A nanobody against a bacterial Knr4/Smi1-like domain-containing protein

The surface that this nanobody covered was built mostly from loops, with help from strands and a helix, and it offered both hydrophobic and charged side chains. It belonged to our target, a bacterial Knr4/Smi1-like domain-containing protein. Every structure and outcome here was predicted by a model, and none was measured.

The target sequence: MASIVYTIQNLPNLLPLKAASNTEITDAELQLRIRFSDEYKAYLSTFGAIIADGIELTGVAKSEHRNVVPVTKQEWDLNNNVPHTMYVVESTGIDGVIIWQDTSGLIYQTSPGTQPKQIAKSLNDYIIGRTK

The starting nanobody: QVQLQESGGGLVQAGGSLRLSCAASGSLFDDYTAGWYRQAPGKQREFVAISVEGLTSYAGSVKGRFTISRDNAKNTVYLQMNSLEPEDTAVYYCNVKSGFRNYWGQGTQVTVSA

I have numbered each chain sequentially, without an antibody scheme. At the start, the binder's CDR1 touched target S63 and R66, its CDR2 lay across target L15, L17, I51 and K62, and its CDR3 gathered around target H65. Each variant was compared with its parent, the best design up to that point.

F100W/R101K yielded a binder predicted to grip the target less firmly than the parent. Binder F100 had rested against target E64, H65, V71 and Q74, while R101 had no lasting contact. The variant could not be placed reliably, so the cause stayed unclear, and the parent was kept.

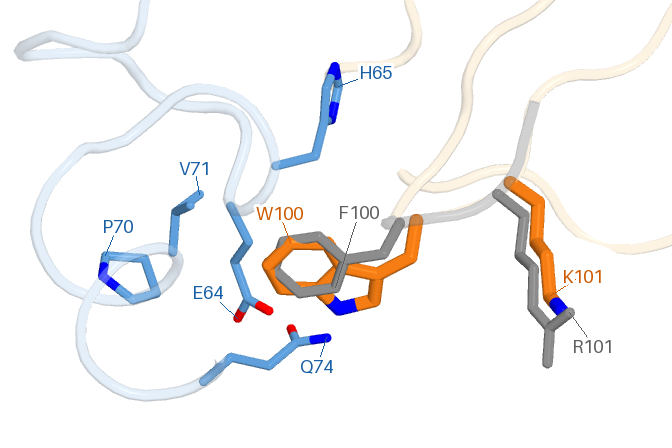
F100W/R101K near target E64, H65, P70, V71 and Q74, with old side chains in gray, new ones in orange and target residues in blue. The close-ups each come from a single predicted structure, whose polar contacts are dashed; the text counts only contacts that most of the models share.

The modeled complex suggested that E53V loosened binding greatly. Binder E53 had hydrogen-bonded to the backbone of target K62 and S63. A valine side chain cannot make those bonds, which may explain why no convincing binding mode emerged. The glutamate stayed.

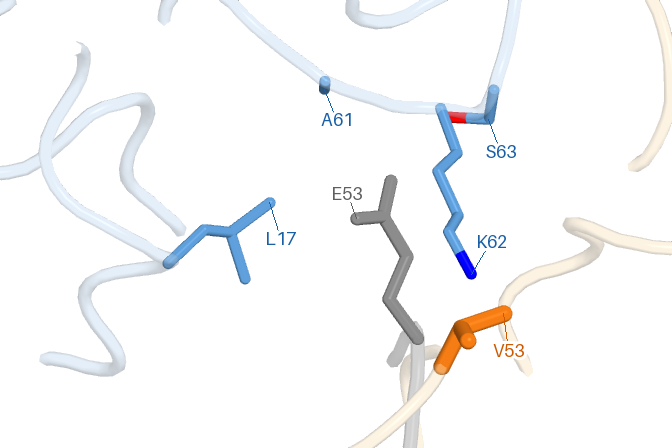
E53V laid onto the parent's pose, beside target L17, A61, K62 and S63.

L55R/S98D/F100W was likely a setback and was dropped. It replaced binder L55, which had leaned on target L15 and L17, and enlarged the ring beside target H65; binder S98 had no steady partner. With the new pose uncertain, I could not blame any single mutation.

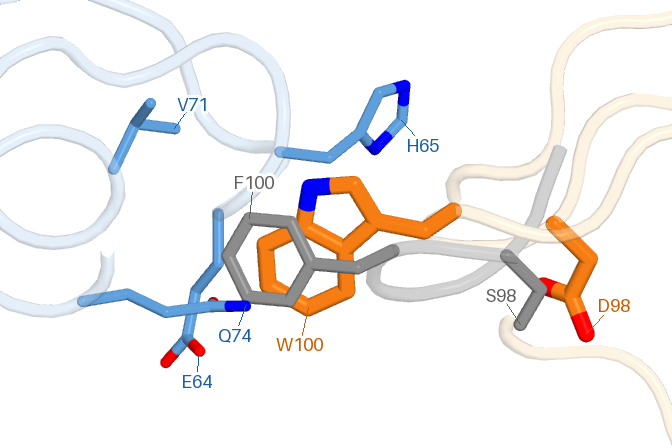
F100W and S98D, with target E64, H65, V71 and Q74.

For L55R/S57D, the computed verdict was destabilizing for binding, and the parent stood. Both original residues had touched target L15. Putting this pair of charges beside a leucine may have been costly, but there was no dependable pose to check that against.

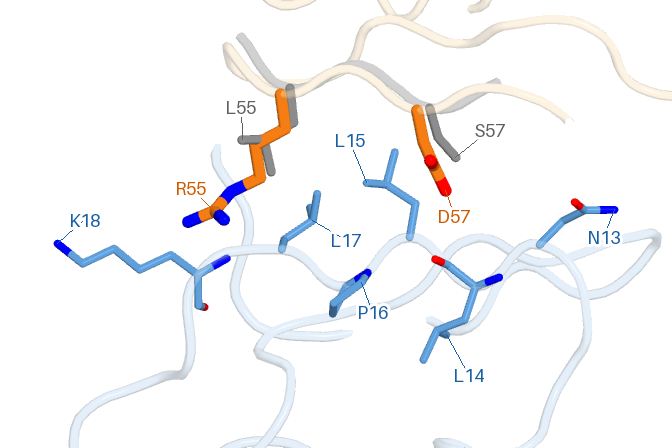
L55R/S57D beside the target stretch from N13 to K18.

With E53D/G99S, the predicted association seemed to deteriorate, and neither mutation was kept. Aspartate preserves the charge but may fall short of the backbone of target K62 and S63. Serine could restrict the binder's backbone where G99 had hydrogen-bonded to target H65. The placement was too uncertain to separate these ideas.

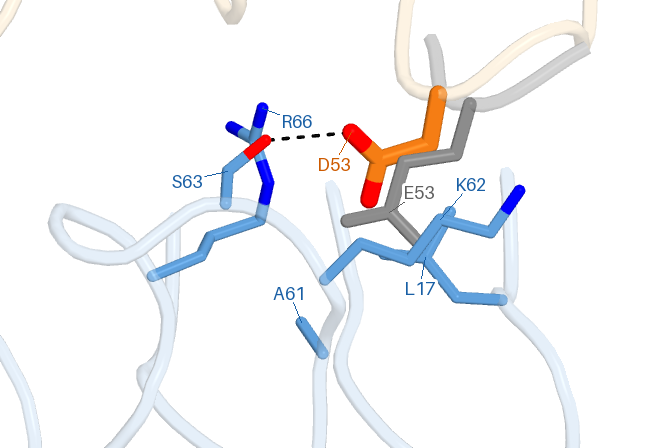
E53D with target L17, A61, K62, S63 and R66.

F29S/D31L/V52A gave a binder expected to hold the target more firmly, and it became the parent. Binder L31 traded the aspartate's hydrogen bond to the target S63 backbone for packing against K62 and S63. Binder A52 only grazed target L15, L17 and I51, where valine had packed, and position 29 made no steady contact either way. Meanwhile, binder E53 gained contact with target L17 and A61 and a further hydrogen bond to S63. Perhaps the glutamate had settled in more closely, though no mutation could be credited alone.

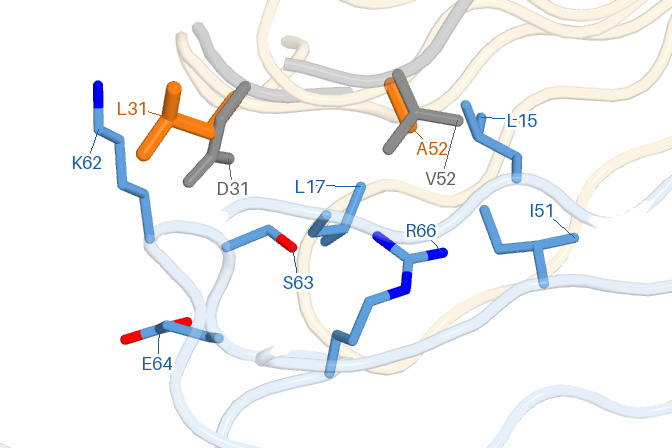
V52A and D31L among target L15, L17, I51, K62, S63 and R66.

Modeling indicated that F100W alone weakened binding relative to this new parent, so it was set aside. Phenylalanine had reached target E64, H65, P70, V71 and Q74, whereas tryptophan kept only H65 and Q74. Binder T33 also lost a hydrogen bond to target H65, although binder E53 gained a salt bridge to target R66. The larger ring apparently fitted less well in this setting.

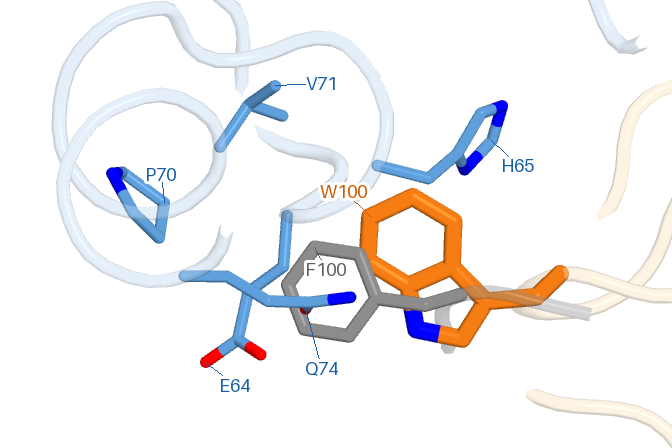
F100W with target E64, H65, P70, V71 and Q74.

A52T/K97T was likely a wash, and the parent remained. Binder T52 gained a hydrogen bond to target R66, while T97 still touched target H65 but gave up the lysine's salt bridge to target E56. The gain and the loss may have canceled.

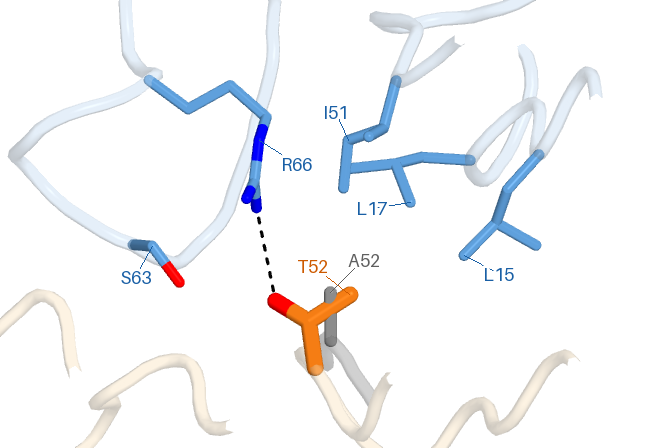
A52T with target L15, L17, I51, S63 and R66.

The change T33D/F100W was predicted to stabilize binding and was carried forward. Binder T33 had hydrogen-bonded to target H65 and R66. D33 kept the bond to H65 and formed a salt bridge with R66, despite the like charge of target E56 nearby. Binder W100 now lay against target E64, H65, V71 and Q74. Since F100W alone had hurt the same parent, the difference pointed to T33D, plausibly through its charge pairing.

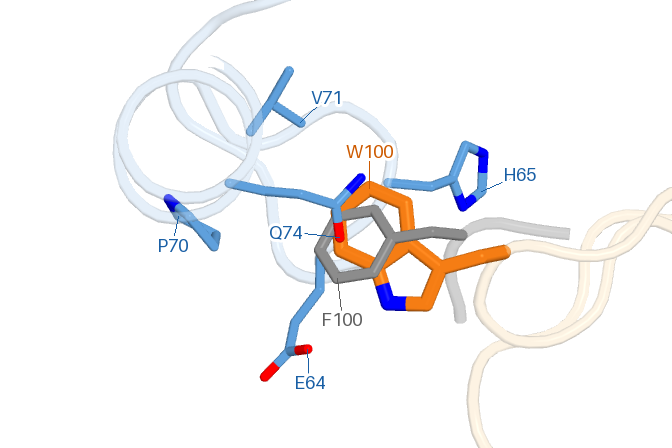
F100W, as part of T33D/F100W, with target E64, H65, P70, V71 and Q74.

L31Y/E53R produced a binder with a far weaker predicted grip, and it was discarded. Binder L31 had rested on target K62, and E53 had bonded to the target's K62 and S63 backbone while pairing with R66. No trustworthy pose remained. I suspect that arginine was repelled by this positive patch, though the bulky tyrosine may have contributed.

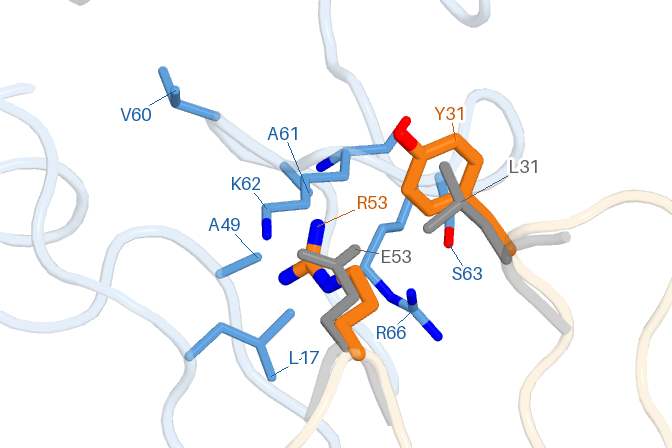
L31Y/E53R laid onto the parent's pose, near target L17, A61, K62, S63 and R66.

The modeled complex suggested that L55R/R101K tightened binding, making this the next parent. Where leucine had touched only target L17, binder R55 lay along L17 and K18 and hydrogen-bonded to the L17 backbone. Arginine can pack with its long stem and donate hydrogen bonds from its tip. Binder position 101 still had no steady contact, so R55 seemed the likelier contributor, although both mutations had appeared in losing combinations earlier.

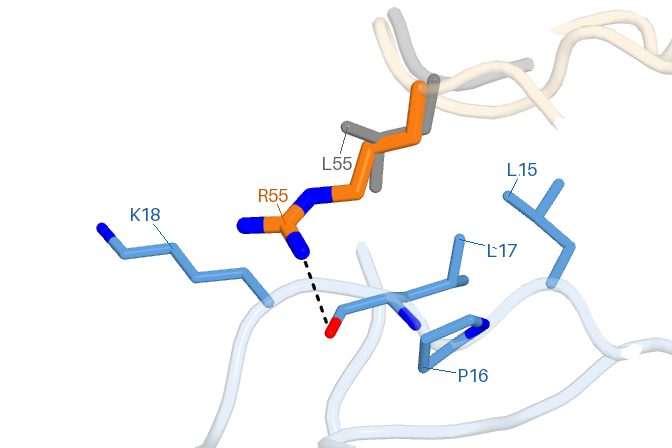
L55R beside target L15, P16, L17 and K18.

D33T/R55Q/W100F was probably a step backward and was not retained. Binder T33 offered target R66 a hydrogen bond in place of the salt bridge. Q55 touched target L15 and L17 without the backbone bond, and F100 reached only target H65. Any of these losses could have mattered.

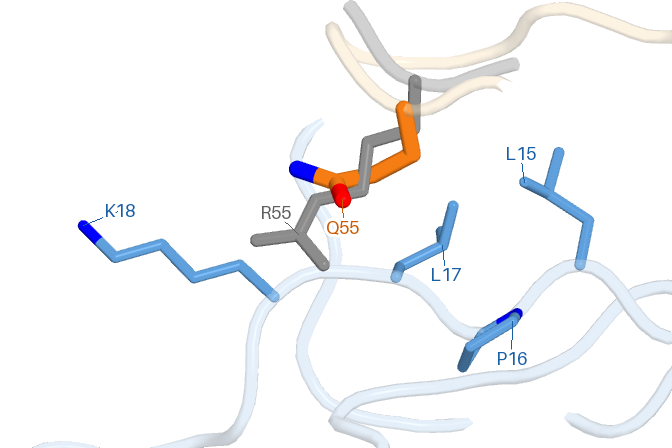
R55Q beside target L15, P16, L17 and K18.

For S98D, the predicted verdict was stabilizing for binding, and the variant became the parent. Neither serine nor aspartate at this CDR3 position touched the target consistently. Elsewhere, the binder even lost some hydrogen bonding to target S63 and its packing against target E64. The contacts did not explain this gain.

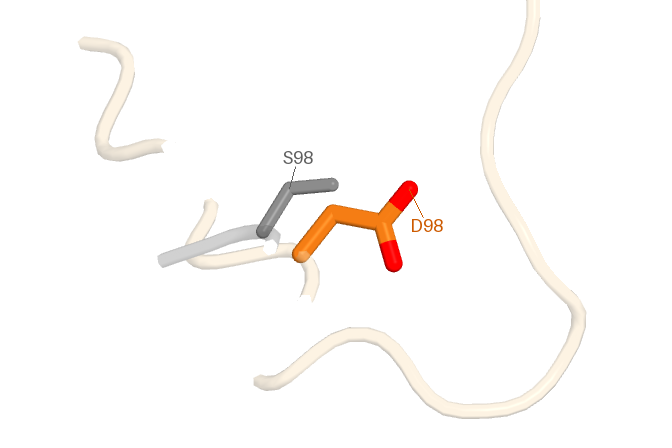
S98D, with no target residue close enough to be drawn.

With L31D/R55L, the modeled association appeared to weaken, so the parent was kept. Binder D31 merely brushed target K62, where leucine had packed. L55 retained target L17 but lost the backbone hydrogen bond and the contacts with L15 and K18. Either reversion could have been responsible.

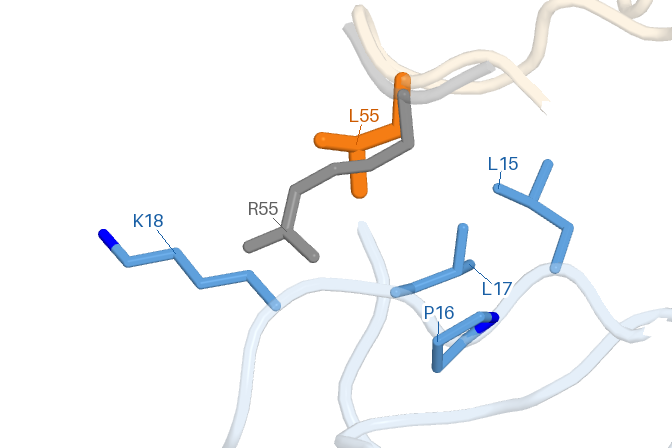
R55L beside target L15, P16, L17 and K18.

E53H yielded a binder predicted to grip far less firmly than the parent, and it was rejected. The glutamate had accepted hydrogen bonds from the backbone of target K62 and S63 and paired with target R66. Histidine lacks the negative charge and presumably could not fill that role; no reliable pose was found.

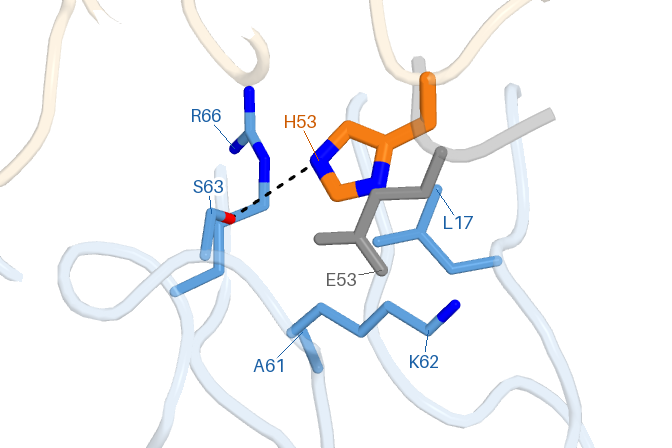
E53H with target L17, A61, K62, S63 and R66.

The best design was therefore the one that acquired S98D, carrying F29S/D31L/T33D/V52A/L55R/S98D/F100W/R101K in all. Its interface was modeled with confidence, and it was predicted to bind far better than the start.

Its sequence: QVQLQESGGGLVQAGGSLRLSCAASGSLSDLYDAGWYRQAPGKQREFVAISAEGRTSYAGSVKGRFTISRDNAKNTVYLQMNSLEPEDTAVYYCNVKDGWKNYWGQGTQVTVSA

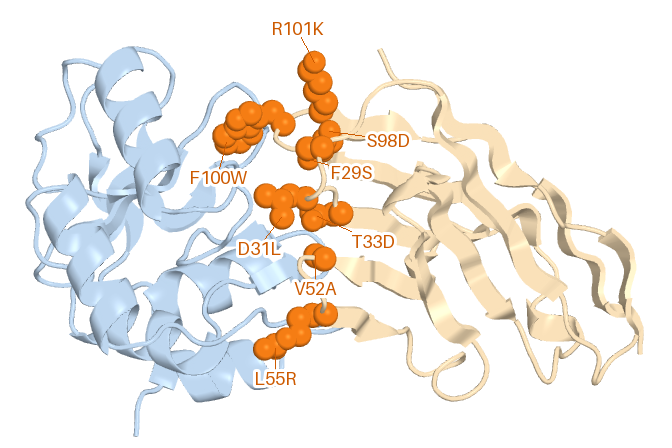
The whole final complex, with the target in pale blue, the binder in pale orange and the side chains that differ from the start as orange spheres.

So what did this target want from a binder? Above all, the predictions favored glutamate at binder position 53, reaching the backbone of target K62 and S63 and the charge of R66. They also favored aspartate at binder 33, facing the same arginine, and at 98, for reasons unseen. Around that polar core, the preferred design set hydrophobic side chains, with binder L31 on target K62, F47 on target N13, and I50 on target L15 and I51. It had a small residue at binder 52, while R55 and S57 hydrogen-bonded to the target's backbone at L17 and L14. In CDR3, K97 paired with target E56, G99 bonded through its backbone to target H65, and an aromatic ring at 100 covered target H65 and V71.

The predictions argued against replacing binder E53, especially with valine or histidine, and against undoing L31 and R55 together. They also cautioned against assuming that R55 or W100 would suit any background, since each appeared in both better and worse variants.